The target is a heme haloperoxidase family profile domain-containing protein from sordariomyceta.

Target sequence: MILKSTLLLCLAFTADAFAVRRGANDWSAPNVGDRRSPCPMVNALANHGYLPRNGLNVSLADLITGFTAAVNLDPAATTLVGQKALLTSTTGNNATFNLDDLNTHGIIEHDGSLSRNDIYFGDNHSFNMTIWESVASYFTDSTISIPTAAKARVARLQAAAAANPQFNLTADGTQFSFIETALYQSVFGNLDDGNARTDWVRVLFEKERLPFEEGFSRSASPITAAGILSLVNKVAAASI

Starting minibinder: MTPEEVDKLLDEGILIEDKKERRKRLKEIMDIVVEAKKEDKELFGESISYAKFMARFFMPKEDIKEFYRKLAEN

Computed backbone of the complex, before any changes:
Amino acid sequence: MILKSTLLLCLAFTADAFAVRRGANDWSAPNVGDRRSPCPMVNALANHGYLPRNGLNVSLADLITGFTAAVNLDPAATTLVGQKALLTSTTGNNATFNLDDLNTHGIIEHDGSLSRNDIYFGDNHSFNMTIWESVASYFTDSTISIPTAAKARVARLQAAAAANPQFNLTADGTQFSFIETALYQSVFGNLDDGNARTDWVRVLFEKERLPFEEGFSRSASPITAAGILSLVNKVAAASI
Amino acid sequence: MTPEEVDKLLDEGILIEDKKERRKRLKEIMDIVVEAKKEDKELFGESISYAKFMARFFMPKEDIKEFYRKLAEN
């Protein structure tokens, strides 16, 4: 017996469409037991469901899909860092990692990050307001220029080297330090001259939320790996 | 070939999942980068820098050494 399927299907179809659109990528704070990382961007994506909200068994494909959907970071750019994430894995599957595996010092996580303390002090995982405010104190304009971003990064590294008697930024750590700055410049500004919106950057780091409510939208053009490197080179040049 | 086409080859090369196939393909792409430098070092300058960066993250040390040796010959 065919019920009045047309009306029920229309209601179910519209309800499913609304539920998926409203719930799938809505921000929510982590639940107790959810895994997060020292990286604010990774955490924001998990908080929006662009990555697994529980932070467990994340694959490189998950990273690629999530970063593309959320911020239009292209697959090569995501793979640049993401392939190193698999080296930190504790899942027992070499194709996955948990988000807190990224706490592993010396793979991606490095001394002198913009918002986390150095491993020497015992907690390289948790957002550190004192450290972040020392960085964000340089962000006095409505946008963050490349010279300002470079100065803030250098100041953070100098403070870490002064405070941490075992401060060591390896060649890989140096690259990830530059990528940390180039990423927020590209996502919240542009690949050519950075100029990330200060308010958007603060929302990301401080709330681990994408600042859609503040007017941010996903880049229409892919943020390419070559573009990220170009920004890295510009930040490095401004850091001399 | 254009700098954009060289950059695209590098992007596609690093996305190859099989480690042996990726290594072989990246060595071929690095030879293309060497030829691009020969043709016009200034035009391909950023692509050469990008190739060096990708080599550091995706290639074994012996392959990186060979790439730099070939670059220096030009």

All structures here, and all gains, losses and ties, are computed rather than measured.

S49I+F58T ranks about level with the starting design, which stays the running best. Both positions lie in the binder's third helix. Thr58 loses the packing of Phe58 against target Thr79, Leu80 and Gln83, while Ile49, like the serine before it, only grazes the target. Binder Ile14 gains contact with target Leu80, which may offset the missing ring.

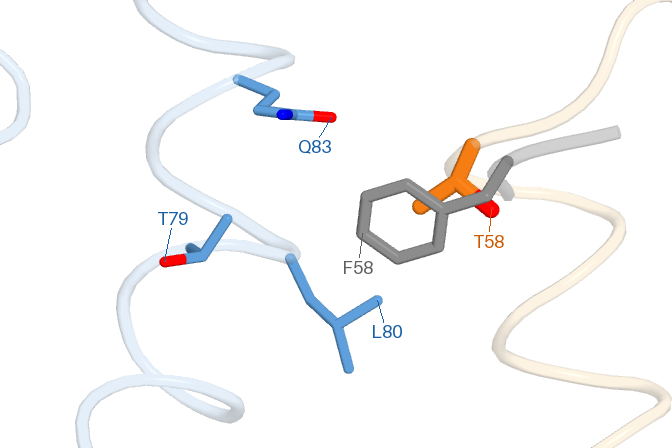
F58T beside target Thr79, Leu80 and Gln83, with the old side chain in gray, the new one in orange and target residues in blue. Dashes in these pictures mark polar contacts in a single prediction; the discussion ignores those that don't recur across predictions.

With S49Y+R56M, predicted affinity increases sharply, and this mutant becomes the running best. Tyr49 reaches where serine could not, hydrogen bonding to target Gln175 and lying against Leu229, Val232 and Asn233. Met56, also in the third helix, trades arginine's salt bridge to target Asp172 and contact with Ala171 for packing against Gln175. Binder Glu46 gains a hydrogen bond to target Ser230. The tyrosine is a plausible contributor, though this pair does not isolate it.

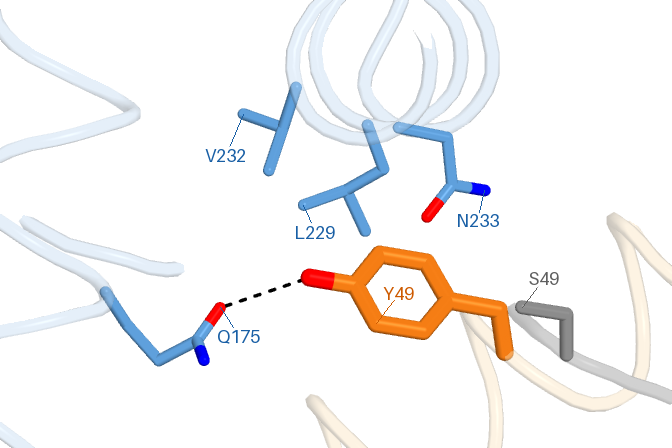
S49Y with target Gln175, Leu229, Val232 and Asn233.

Y49N is predicted to weaken binding greatly and is dropped. Asparagine loses the hydrogen bond to target Gln175 and merely brushes Leu229. A short polar side chain apparently cannot replace a ring that both covers nonpolar surface and holds out a hydroxyl.

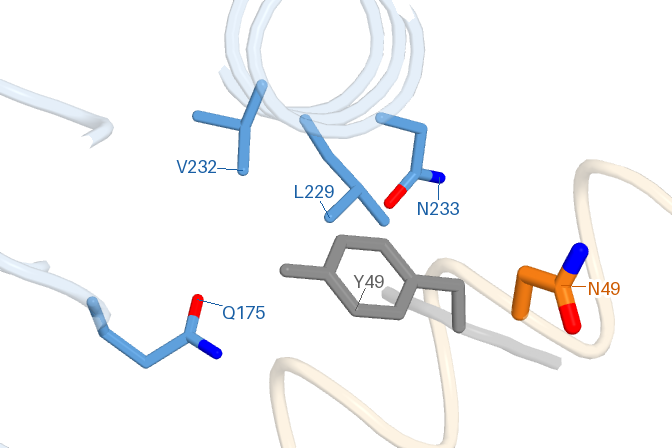
Y49N with target Gln175, Leu229, Val232 and Asn233.

I14M+F58S ranks far lower than the running best. Before the change, Ile14 in the binder's first helix rests on target Leu80, and binder Phe58 covers target Thr79, Leu80 and Gln83. The mutant cannot be placed reliably, so disruption of this shared hydrophobic patch is only a possible explanation.

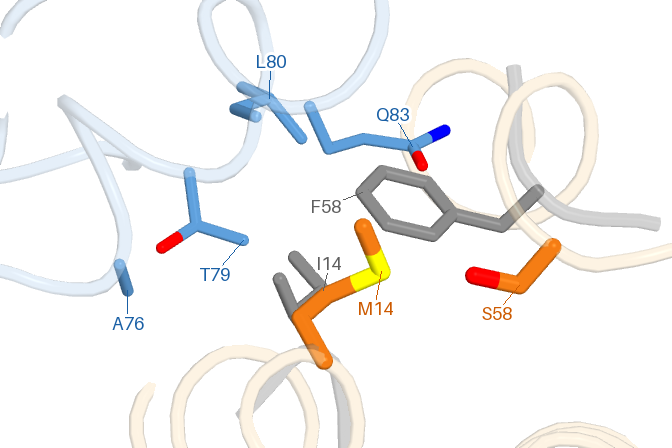
I14M+F58S laid onto the running best's pose, with target Ala76, Thr79, Leu80 and Gln83.

F53V makes the design much more likely to bind, by the model, and is carried forward. In the third helix, Phe53 contacts target Leu80, Gln175, Ile179 and Leu229, whereas valine keeps only Leu229. Its neighbors gain, however: binder Met56 now meets target Ala171 and Asp172, and binder Phe57 meets target Leu80. The smaller side chain may let the helix seat better.

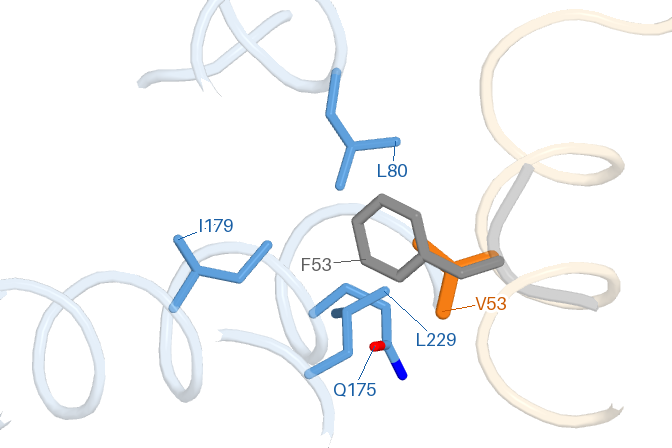
F53V with target Leu80, Gln175, Ile179 and Leu229.

V53Y decreases predicted affinity, so valine stays. Tyrosine restores the aromatic contacts and adds a hydrogen bond to the backbone of target Leu80, but binder Phe57 loses its packing on that leucine. Bulk at position 53 seems to cost more than its own contacts return.

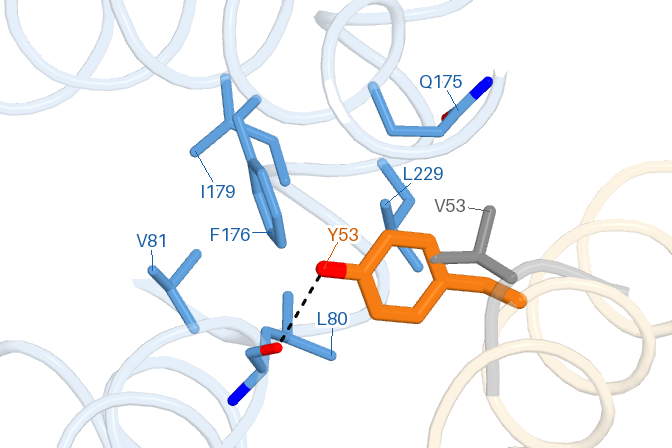
V53Y with target Leu80, Val81, Gln175, Phe176, Ile179 and Leu229.

I14A+E46H ranks far worse and is set aside. In the running best, Ile14 sits against target Ala76 and Leu80, and the third helix's Glu46 hydrogen bonds to target Ser230. Alanine offers less nonpolar surface and histidine may not reproduce that bond, but without a dependable pose neither idea can be checked.

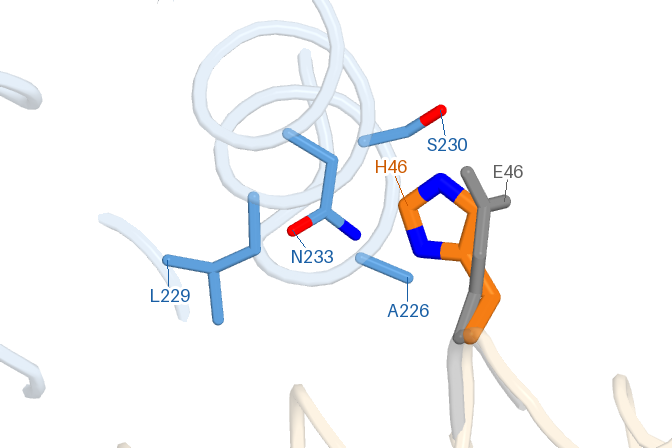
E46H laid onto the running best's pose, with target Ala226, Leu229, Ser230 and Asn233.

For Y49L+Y50V, predicted affinity decreases steeply, and both tyrosines stay. Leu49 packs only against target Asn233 and has no hydroxyl for Gln175. Val50 keeps target Leu229 but loses Ala225 and Ala226, which Tyr50 covers. The smaller side chains probably leave too much of this target helix uncovered.

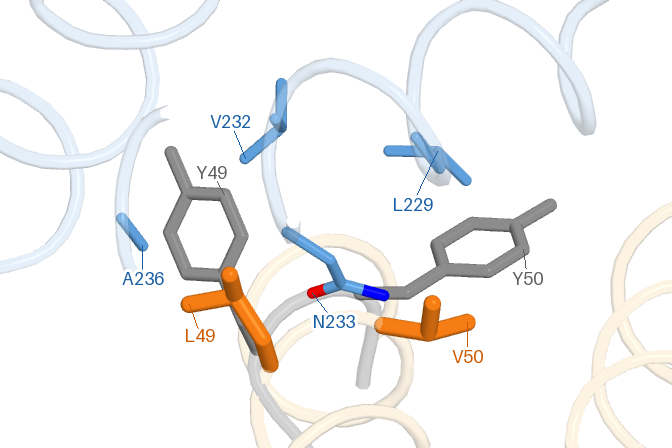
Y49L+Y50V with the old binder laid onto the new pose, beside target Leu229, Val232, Asn233 and Ala236.

L15V+E46S is far less likely to bind, by the model, and is not kept. Leu15, in the binder's first helix, normally lies against target Pro75 and Ala76, while binder Glu46 reaches target Ser230. Both replacements are shorter and may fall short of these partners, though the mutant's placement is too uncertain to tell.

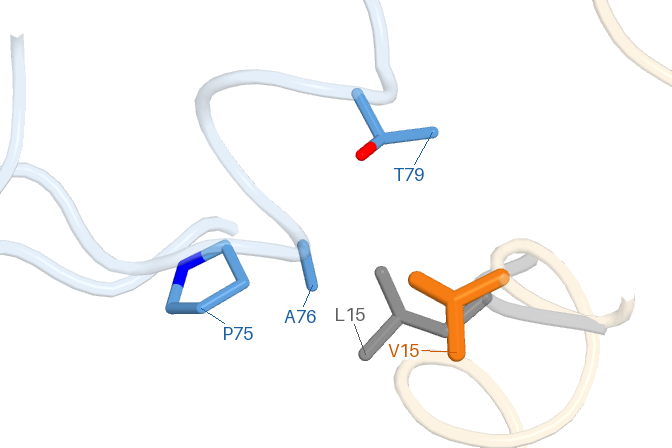
L15V laid onto the running best's pose, with target Pro75, Ala76 and Thr79.

Y49D ranks far below the running best. Aspartate loses the tyrosine's hydrogen bond and packing, and only skims target Asn233. Binder Ile14, Glu46 and Met56 also lose packing. As with asparagine, short reach is a likely cause, and a charge probably suits the surface of target Leu229 and Val232 poorly.

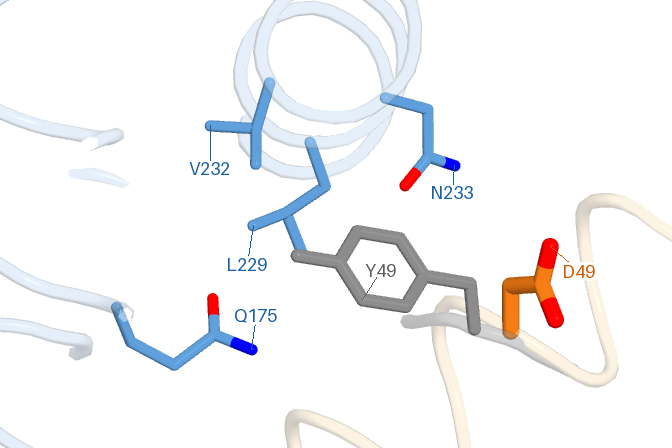
Y49D with target Gln175, Leu229, Val232 and Asn233.

Y49L+F58L is predicted to weaken binding severely and is discarded. It removes the binder's rings facing target Gln175 and Leu229 on one side and Leu80 and Gln83 on the other. No trustworthy pose emerges, but the single mutations at position 49 suggest that losing the tyrosine could be enough.

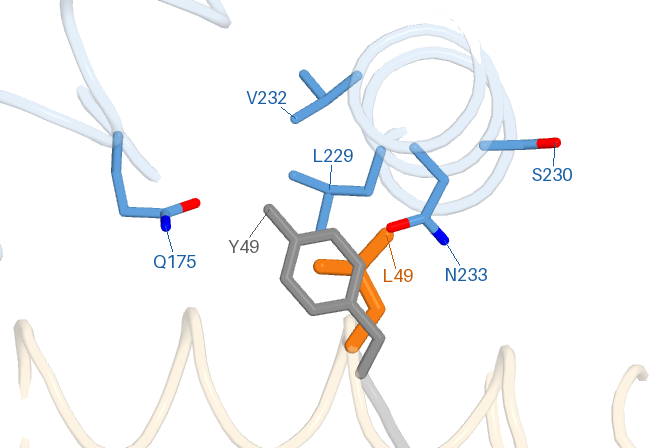
Y49L laid onto the running best's pose, with target Gln175, Leu229, Ser230, Val232 and Asn233.

R22L+V53L ranks much lower, leaving the running best unchanged. Arg22, in the binder's second helix, scarcely reaches target Gln83, and binder Val53 rests on target Leu229. Leucine might crowd position 53 as the aromatic residues seem to, but the binding mode is unresolved and R22L could also be responsible.

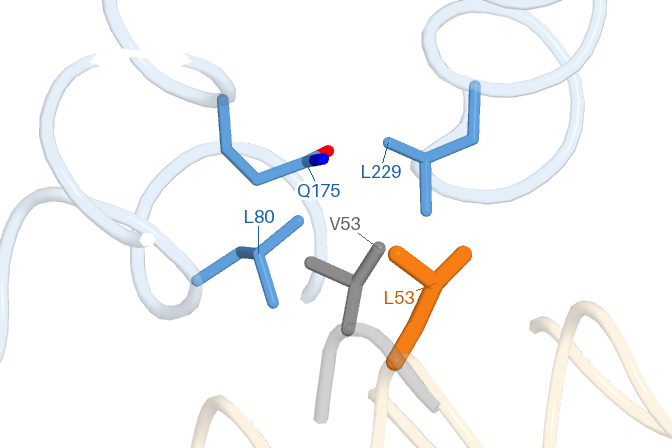
V53L laid onto the running best's pose, with target Leu80, Gln175 and Leu229.

M54V+F58L increases predicted affinity and becomes the running best. In the third helix, Met54 has no stable target contact, and Val54 only grazes target Leu80. Leu58 keeps target Leu80 and Gln83 while giving up Thr79. Binder Tyr49 gains packing on target Gln175, and binder Phe57 exchanges target Asp172 for Ile179, a better partner for a nonpolar ring. Trimming may again help the neighbors settle, but neither mutation can be credited alone.

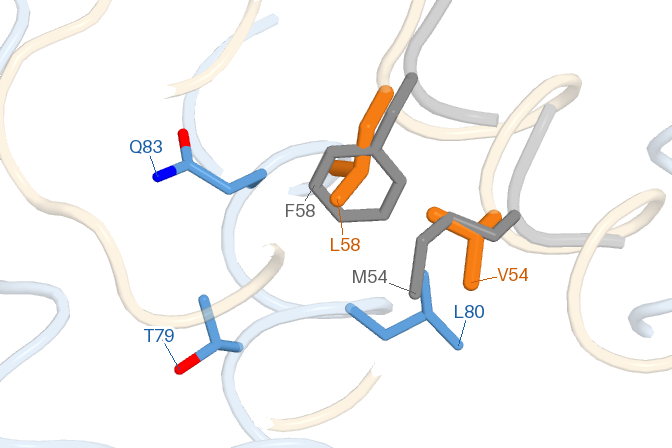
M54V+F58L with target Thr79, Leu80 and Gln83.

M56Q leaves predicted affinity about the same, and methionine is retained. Packing against target Ala171, Asp172 and Gln175 gives way to hydrogen bonds with Asp172 and the backbone of Ala171, while binder Val53 picks up target Gln175. The exchange appears roughly even.

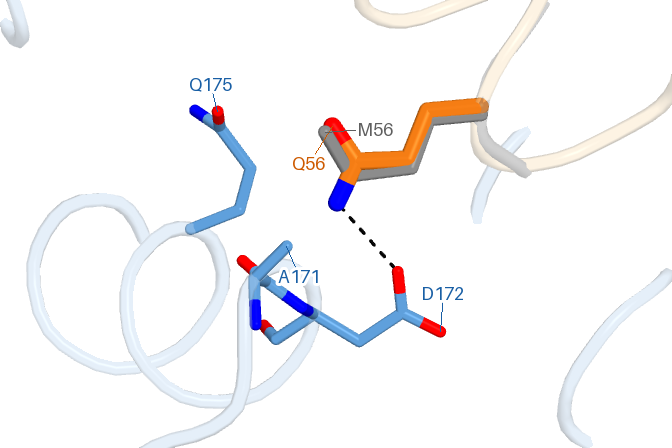
M56Q with target Ala171, Asp172 and Gln175.

I14N+E46L ranks far worse and is rejected. Asparagine puts a polar amide where Ile14 packs against target Ala76, Thr79 and Leu80, and leucine cannot make Glu46's hydrogen bond to target Ser230. Either mismatch could matter, and there is no reliable pose to distinguish them.

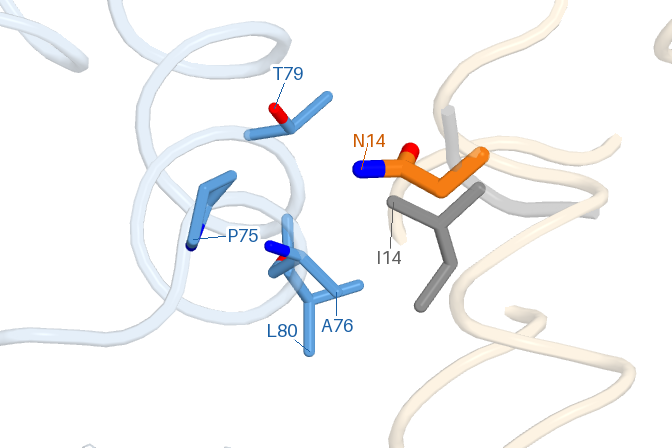
I14N laid onto the running best's pose, with target Pro75, Ala76, Thr79 and Leu80.

The overall best design carries S49Y+F53V+M54V+R56M+F58L. It ranks far higher than the start, and its interface is predicted with confidence.

Final sequence: MTPEEVDKLLDEGILIEDKKERRKRLKEIMDIVVEAKKEDKELFGESIYYAKVVAMFLMPKEDIKEFYRKLAEN

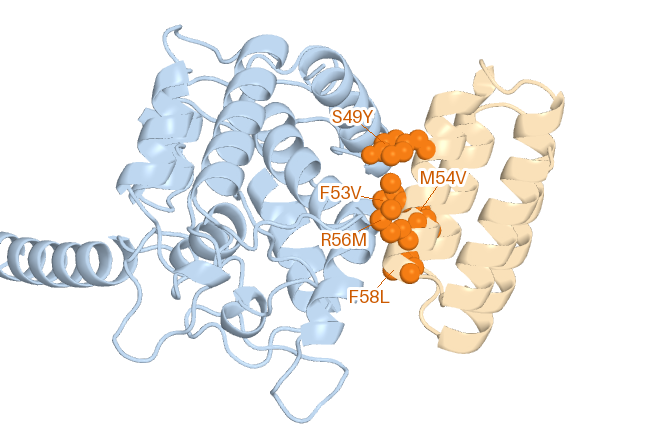
The whole final complex, with the target in pale blue, the binder in pale orange and side chains that differ from the start as orange spheres.

Against this target, the predictions favor a largely hydrophobic face on the binder's third helix, supported by the first. The clearest preference is for tyrosine at binder position 49, spanning target Gln175, Leu229, Val232 and Asn233. Position 53 favors the compact valine, apparently leaving binder Phe57 free to settle against target Leu80, in a site that also includes Lys84, Phe176 and Ile179. Position 56 accepts methionine or glutamine near target Ala171 and Asp172. Position 58 needs no ring, and leucine does well there alongside Val54.

The predictions also favor keeping the binder's nonpolar Ile14 and Leu15 against the target helix bearing Pro75, Ala76 and Leu80, its aromatic Tyr50 over target Ala225, Ala226 and Leu229, and its Glu46 hydrogen bonded to target Ser230, although that evidence comes only from paired mutations. They disfavor short polar or charged residues at binder position 49 and aromatic bulk at 53, even when that bulk makes more contacts of its own.